A nanobody against a response regulatory domain from Siphonobacter

The surface this nanobody covers is made of helices, strands and loops, with hydrophobic side chains lying among acidic ones. It belongs to a response regulatory domain-containing protein from Siphonobacter. Nothing here is measured in a laboratory: structures and outcomes alike are computed.

The target sequence is: MKRKDKQVVLIVEDNKEYQSLLALGHEKSRISCDYIFADSAENALLYLHDESPNLILLDYELPGINGLQLLDQLKKSESWKGIPVLMFSMHGTDKLVDRAYARGVQGFMDKPDDYASAIELWQDLPTFWRSNDVIREWD

The starting nanobody is: QVQLVESGGGLVQAEGSLRLSCLVSGDVLFIFGMGWYRQAPGKQREFVARISRSGRTNYADSVRGRFTISKDNSKKTLYLQMGSLQPEDTAVYYCRLLSFKIYWGQGTQVTVSS

Backbone model:
């Protein structure tokens, strides 16, 4: 049973300039999906209590609860563990990457730093999201 | 099923050059990035260089300006061009592929004599 026609991406990113870069990248990519910004892990959790996105794009560098801490909470929750998570970071050390994969991230990438790489990120995302039609099969 | 095979290692004199290759064989659905790491005897494995899916590169400070990472997507091959080699660069060099999981190669020995 279908719940909606479009995929929804929750983007957890506190930096307004990066939010703007991602928004412009979405527009230029012409990918047909909706997206919502949460500017903290806490606000992402508030959103998740009310909504079920098809993919979470998660910045590691968040104030307060960082992206790895949020990932851990998401993957320990019966309600949220099935939502695919892609993490990105400006400073992805091999230790950070290993920790993210051990905690169940679907992938780890460098943050885009220009429009071309932001467009490419959006164009790659459909490979990773869970279709609304597929969600019921996983539960 | 996915295998990483390094080649191009060997013995070289100080100030010499080598080019390492890493062939990705098997079905890889998505590559987020690839990199080179090295381990000298008695030391922990350390980062050398990384290239993202989009082609952005990062280097360890100890090799910046001397080493160049690159890739050829059509050949499914990662390269490390190493110049101005010093005895301190002696190590086993490993290729790493970042996909839906992390893959490591078996390594190739680089020995730089003084």
């Amino acid at each position: 049973m279908k719940r909606k026609d479009k995929q929804v991406v929750l983007i957890v990113e506190d930096n307004k300039e990066y939010q703007s870069l991602l928004a412009l990248g979405h527009e230029k990519s012409r990918i047909s999906c909706d997206y919502i910004f949460a500017d903290s892990a806490e606000n992402a959790l508030l959103y998740l209590h009310d909504e079920s996105p098809n993919l979470i794009l998660l910045d590691y560098e968040l104030p307060g609860i960082n992206g790895l801490q949020l990932l851990d909470q998401l993957k320990k929750s019966e309600s949220w563990k099935g939502i695919p998570v892609l993490m990105f970071s400006m400073h992805g050390t091999d230790k950070l990457v290993d920790r993210a994969y051990a905690r169940g991230v679907q992938g780890f990438m460098d943050k885009p730093d220009d429009y071309a790489s932001a467009i490419e990120l959006w164009q790659d995302l459909p490979t990773f999201w869970r279709s609304n039609d597929v969600i019921r099969e996983w539960d | 099923q996915v295998q990483l095979v390094e080649s191009g290692g060997g013995l070289v004199q100080a100030e010499g050059s080598l080019r390492l290759s890493c062939l990705v064989s098997g079905d890889v659905l998505f590559i987020f990035g690839m990199g080179w790491y090295r381990q000298a005897p008695g030391k922990q494995r350390e980062f050398v260089a990384r290239i993202s899916r989009s082609g952005r590169t990062n280097y360890a400070d100890s090799v910046r300006g001397r080493f160049t990472i690159s890739k050829d997507n059509s050949k499914k091959t990662l390269y490390l061009q190493m110049g101005s080699l010093q005895p301190e660069d002696t190590a086993v060099y490993y290729c790493r592929l970042l996909s839906f999981k992390i893959y490591w190669g078996q390594g190739t020995q680089v020995t730089v004599s003084s």

Residues are numbered sequentially along each chain, without an antibody numbering scheme. Each round edits the baseline, meaning the best design so far.

Problem. Evaluate the effect of F32Y, in CDR1, on the binder's affinity for the target.

Solution. Predicted affinity decreases, so the edit is dropped. F32 rests against the target's L86, G107, M109 and F128, and with tyrosine the complex cannot be modelled confidently. The added hydroxyl may be costly to bury in such nonpolar surroundings.

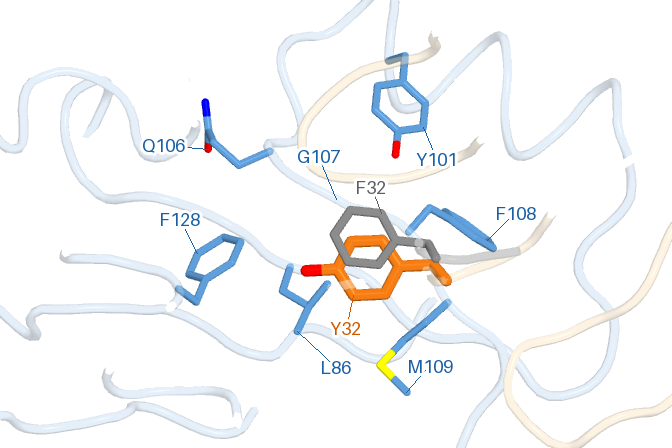
F32Y near the target's L86, G107, M109 and F128, with the old side chain gray, the new one orange and target residues blue. In every panel, a dashed line is a polar contact in that particular model; the text counts only contacts that most of the models share.

Problem. Does R50N in CDR2, together with F100L in CDR3, weaken or strengthen the binder's grip?

Solution. The pair greatly weakens the predicted grip and is discarded. R50 hydrogen-bonds to the backbone of the target's G92, while F100 leans on the target's F128. Both replacements are smaller and might fall short of those partners, but the variant has no reliable pose and the blame cannot be divided.

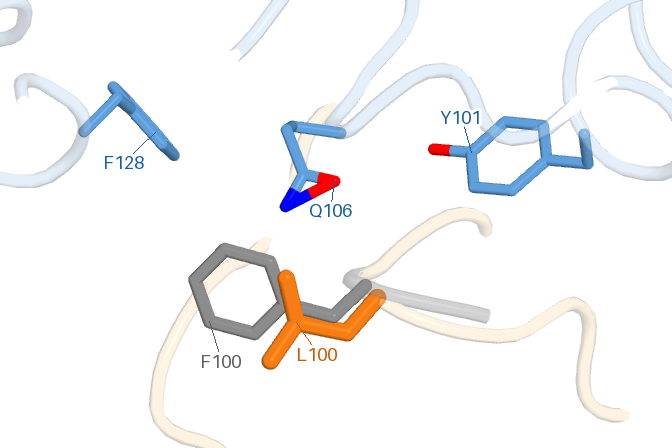
F100L, laid onto the baseline pose, with the target's Y101, Q106 and F128.

Problem. After F32V, how well does this binder bind?

Solution. Less well than before, by prediction, so F32 stays. Valine keeps the position hydrophobic but probably cannot span the target's L86, G107, M109 and F128 as the ring does. Its own contacts are unknown, because the binder's placement becomes uncertain.

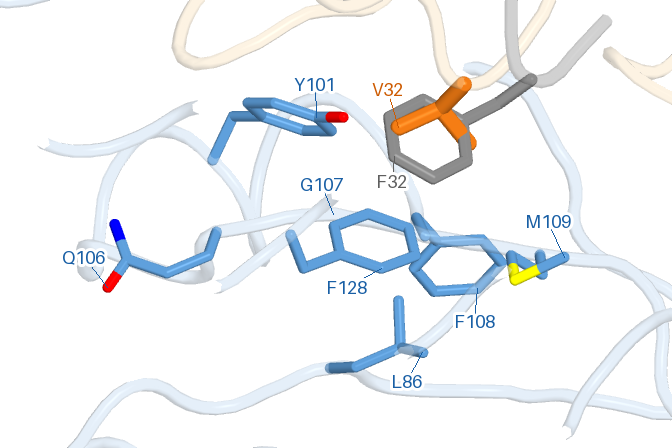
F32V with the target's L86, G107, M109 and F128.

Problem. If K101N went into CDR3, would the complex be more or less stable?

Solution. Much less stable in the prediction, and the edit is set aside. The binder's K101 only grazes the target's Y101, yet asparagine leaves no dependable model of the complex. The contacts do not explain so large a loss.

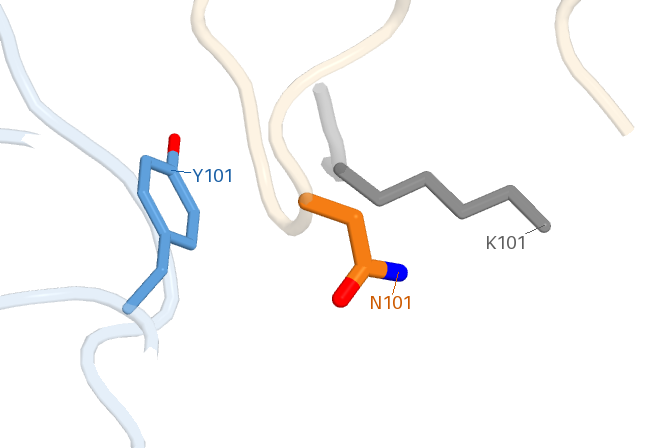
The binder's K101N beside the target's Y101.

Problem. Evaluate the combined effect of F30S in CDR1 and S52T in CDR2 on affinity.

Solution. Predicted affinity falls sharply, and neither edit is kept. F30 lies against the target's D124 and F128, whereas S52 just brushes the target's D110. Losing the ring is the natural suspect, but a double edit with an uncertain pose cannot settle that.

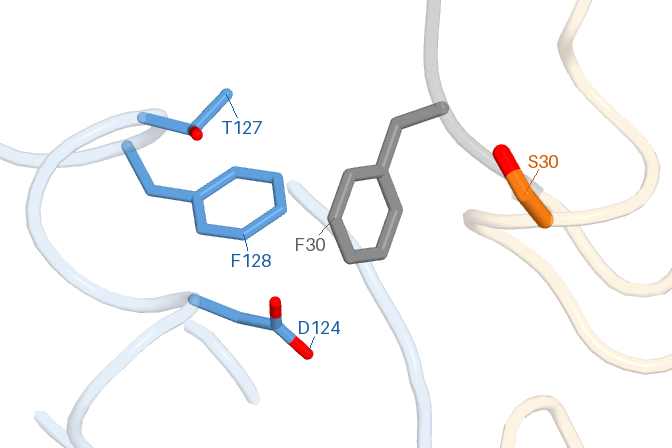
F30S, overlaid on the baseline pose, with the target's D124, T127 and F128.

Problem. Does F30D weaken or strengthen the grip?

Solution. It weakens the predicted grip severely, so F30 remains. No trustworthy pose emerges. Aspartate gives up the aromatic surface that meets the target's F128, and its negative charge may also be repelled by the target's D124.

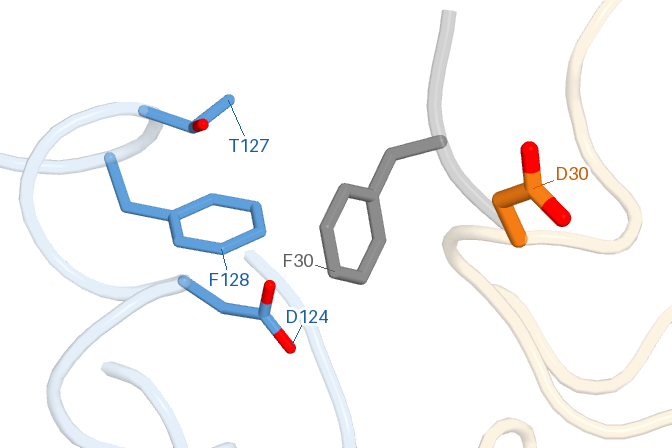
F30D, overlaid on the baseline pose, with the target's D124, T127 and F128.

Problem. After R53Y in CDR2, how well does the binder bind?

Solution. Far better than before, as predicted, and this becomes the baseline. R53 forms a salt bridge with the target's D124. Tyrosine still engages D124, now through a hydrogen bond, and also packs against it and against the target's M109 and L121. A ring with a polar tip seems to suit this meeting of hydrophobic and acidic surface.

The neighbours adjust too. The binder's S52 settles against the target's D110, and the backbone of the binder's S54 hydrogen-bonds to the same aspartate. The binder's R50 trades its bond to the target's G92 for a salt bridge with the target's D94.

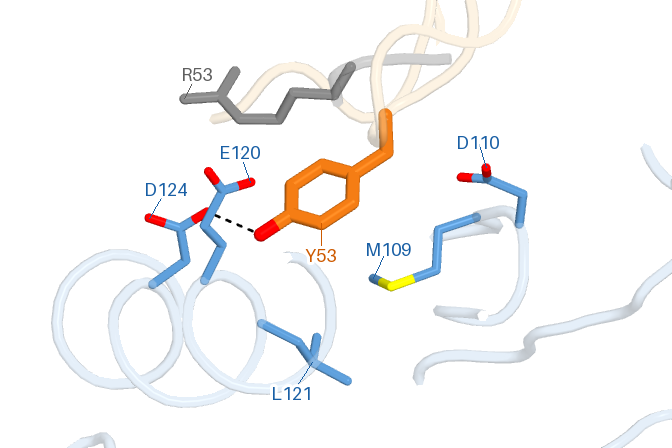
R53Y with the target's M109, D110, L121 and D124.

Problem. If I102P went into CDR3, would the complex be more or less stable?

Solution. Predicted stability drops steeply, so I102 stays. Isoleucine sits against the target's Y101, while the proline variant cannot be placed with confidence. Proline restricts the backbone and lacks an amide hydrogen, so it may distort the loop as well as disturb that packing.

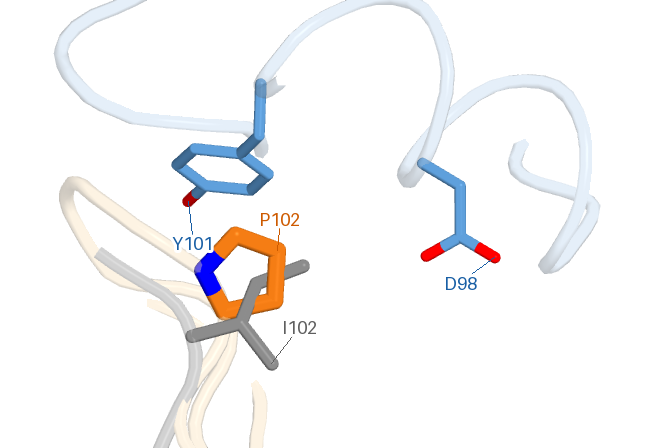
I102P with the target's D98 and Y101.

Problem. Evaluate the effect of Y53A on affinity.

Solution. Predicted affinity decreases greatly, and Y53 is retained. Alanine makes no lasting contact where tyrosine reaches the target's M109, L121 and D124, and the binder's S52 and S54 let go of the target's D110. The binder's F47 now meets the target's D94, and its R50 regains the bond to the target's G92, evidently without making up the loss. The ring appears to help seat the surrounding loop.

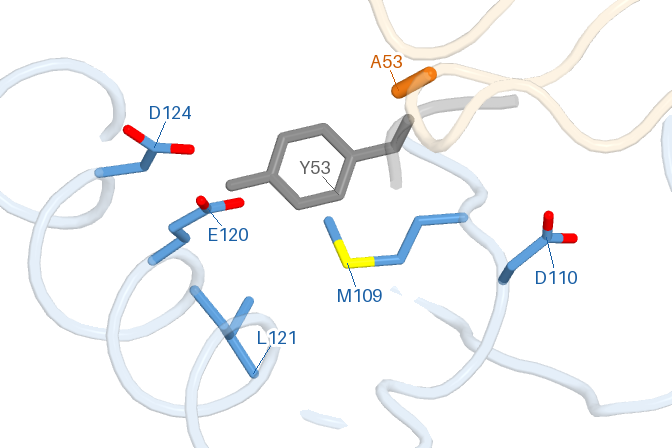
Y53A with the target's M109, D110, L121 and D124.

Problem. Does F100G weaken or strengthen the grip?

Solution. The predicted grip is far weaker, and the edit is rejected. In this baseline, F100 nestles against the target's F128, S131, N132 and I135. Glycine has no side chain to cover that helical surface, which plausibly explains why no convincing pose is found.

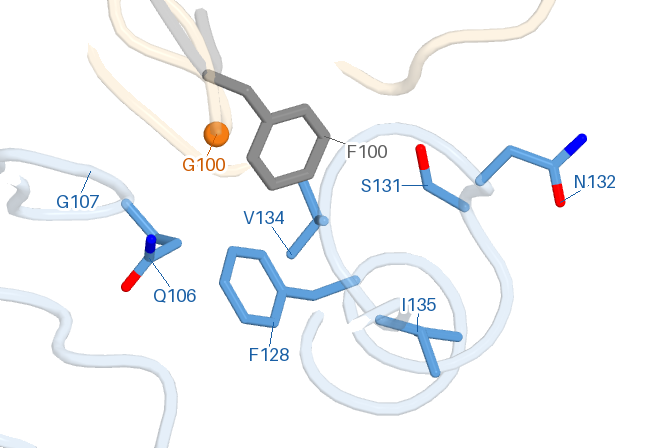
F100G with the target's F128, S131, N132 and I135.

Problem. After F32A, how well does the binder bind?

Solution. Much less well, by prediction, so F32 is kept. In place of the ring's packing on the target's L86, G107, M109 and F128, alanine only skims the target's Y101, F108 and M109. The binder's F30 also loses touch with the target's T127. Taken with tyrosine and valine, this suggests a site that needs a side chain both large and nonpolar.

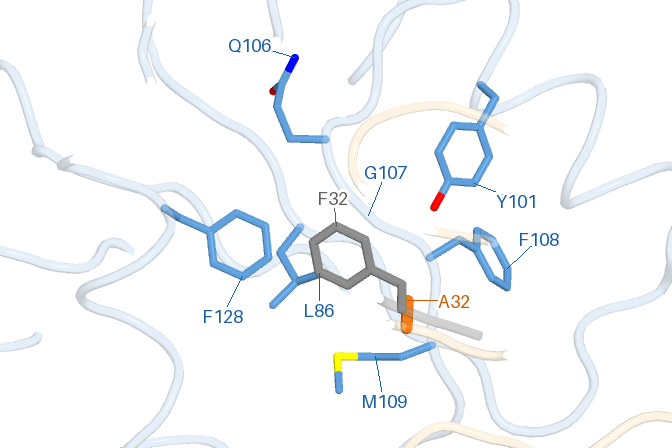
F32A with the target's L86, Y101, F108, M109 and F128.

Problem. If F30S went in alone, would the complex be more or less stable?

Solution. Far less stable in the prediction, and the baseline stands. F30 here covers the target's D124, T127 and F128, and serine leaves the binding geometry unresolved. Since neutral serine and charged aspartate both do badly, the missing ring is the likely common cause.

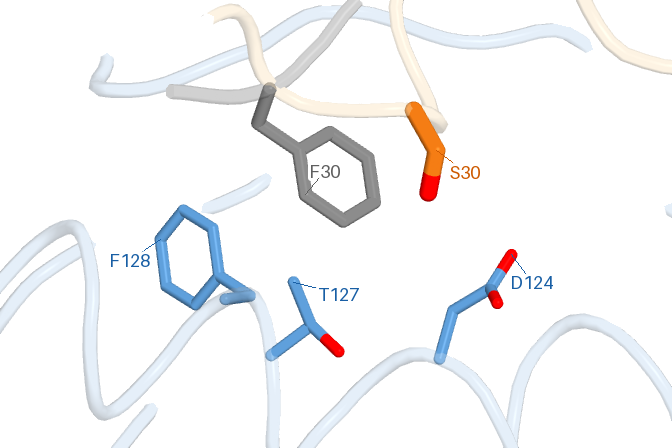
F30S, laid onto the baseline pose, beside the target's D124, T127 and F128.

Problem. Evaluate the effect of R96L, in CDR3, on affinity.

Solution. Predicted affinity falls a long way, so R96 stays. The arginine forms salt bridges with the target's D94 and D98, and the leucine variant yields no credible pose. Leucine can offer these acids neither charge nor hydrogen bonds from its side chain, which probably accounts for the fall.

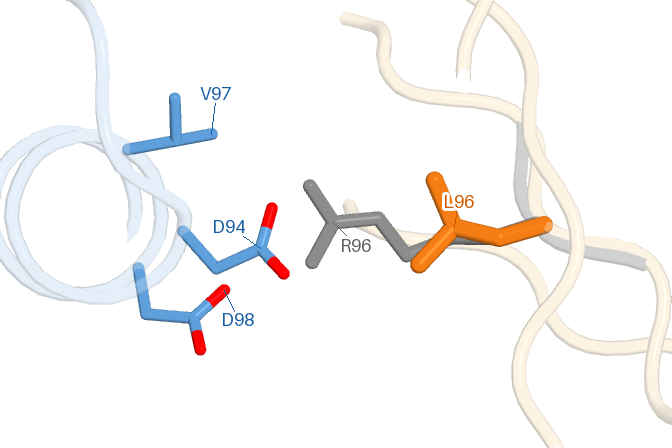
R96L, laid onto the baseline pose, with the target's D94, V97 and D98.

Problem. Does S99G, in CDR3, weaken or strengthen the grip?

Solution. It strengthens the predicted grip and joins the baseline. Serine and glycine make the same hydrogen bond to the target's Y101, using their backbone, so the contacts do not explain the gain. Glycine may let the loop adopt its bound shape with less strain.

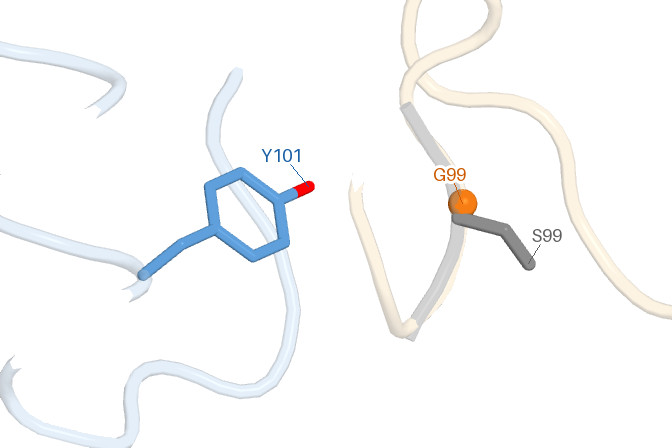
S99G beside the target's Y101.

Problem. After S52T on its own, how well does the binder bind?

Solution. Better than before, by prediction, and the edit is carried forward. Like serine, threonine both touches and hydrogen-bonds to the target's D110. Its extra methyl group may steady that arrangement, though the contacts show no difference. The earlier loss with F30S and S52T together, on a different baseline, thus looks more like the work of F30S.

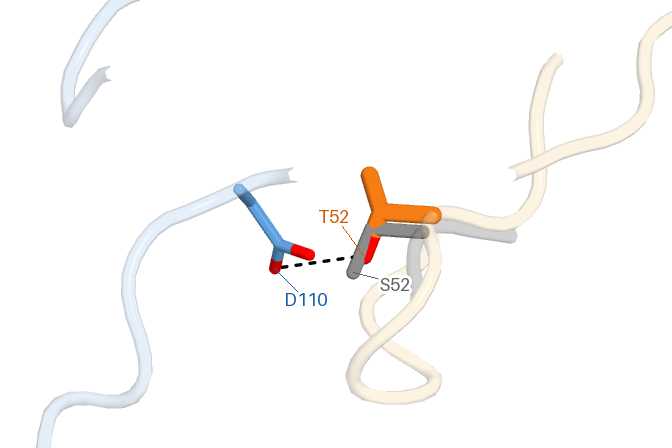
S52T beside the target's D110.

Problem. If Y53N went into the binder, would the complex be more or less stable?

Solution. Much less stable as modelled, so Y53 remains. Tyrosine packs against the target's M109 and L121 and hydrogen-bonds to its D124, with a backbone bond to its D110. Asparagine keeps only a glancing contact with D124. The binder's S54 and R56 also lose hydrogen bonds, to the target's D110 and the backbone of its K111 respectively. Polarity alone seems insufficient without the ring's reach and surface.

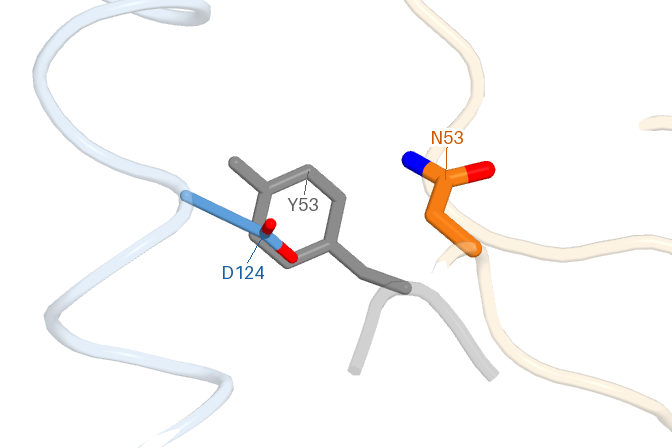
Y53N near the target's D124, with the baseline binder laid onto the new pose.

Problem. Evaluate the effect of R50E together with I102L on affinity.

Solution. Predicted affinity decreases sharply, and both edits are dropped. R50 pairs with the target's D94, which glutamate would be expected to repel. Leucine at 102 stays hydrophobic but may fit differently against the target's Y101. The pose is too uncertain to read, and neither edit is tested alone.

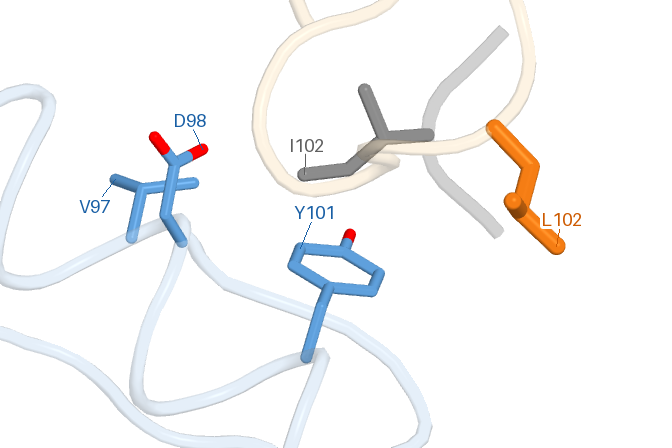
I102L, overlaid on the baseline pose, with the target's V97, D98 and Y101.

Problem. Do L29Y and G33E, both in CDR1, weaken or strengthen the grip?

Solution. Together they strengthen the predicted grip, and both enter the baseline. L29 lightly brushes the target's T127 and S131, whereas tyrosine lies against the target's S131, V134 and I135. Position 33 makes no consistent target contact as either glycine or glutamate. The wider packing is a plausible source of the gain, but neither edit can take the credit alone.

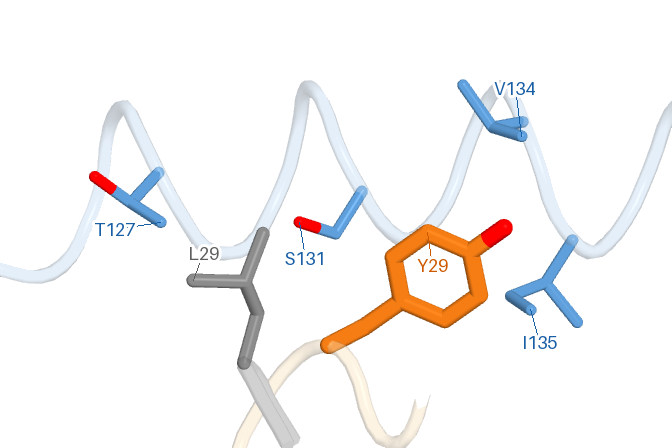
L29Y with the target's T127, S131, V134 and I135.

The best design overall carries L29Y, G33E, S52T, R53Y and S99G. It is predicted to bind far better than the starting nanobody, with a confidently modelled interface.

Its sequence is: QVQLVESGGGLVQAEGSLRLSCLVSGDVYFIFEMGWYRQAPGKQREFVARITYSGRTNYADSVRGRFTISKDNSKKTLYLQMGSLQPEDTAVYYCRLLGFKIYWGQGTQVTVSS

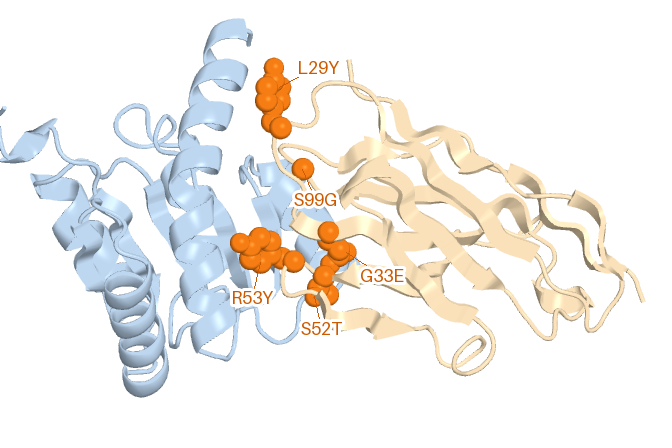
The whole final complex, with the target pale blue, the binder pale orange and side chains that differ from the start as orange spheres.

What does this target want from a binder? The predictions favor aromatic rings around the target's F128: phenylalanine at binder positions 30, 32 and 100, with 32 also reaching the target's L86 and M109. They favor tyrosine at binder position 53, where it can pack on the target's M109 and L121 while hydrogen-bonding to its D124. Tyrosine at 29 extends the covered surface, though it is tested only alongside E33.

For the target's acids, the predictions favor positive charges and hydrogen-bond donors. The binder's R96 and R50 meet the target's D94, although R50 is never changed alone, and threonine at 52 is preferred to serine against the target's D110. Around the target's Y101, the favored CDR3 has glycine at 99 and keeps lysine at 101 and isoleucine at 102.

The predictions argue against shrinking the binder's rings at 30, 32, 53 and 100, adding a hydroxyl at 32, removing the charge at 96, or putting proline at 102. The loss with K101N adds a caution: a residue that scarcely meets the target may still matter.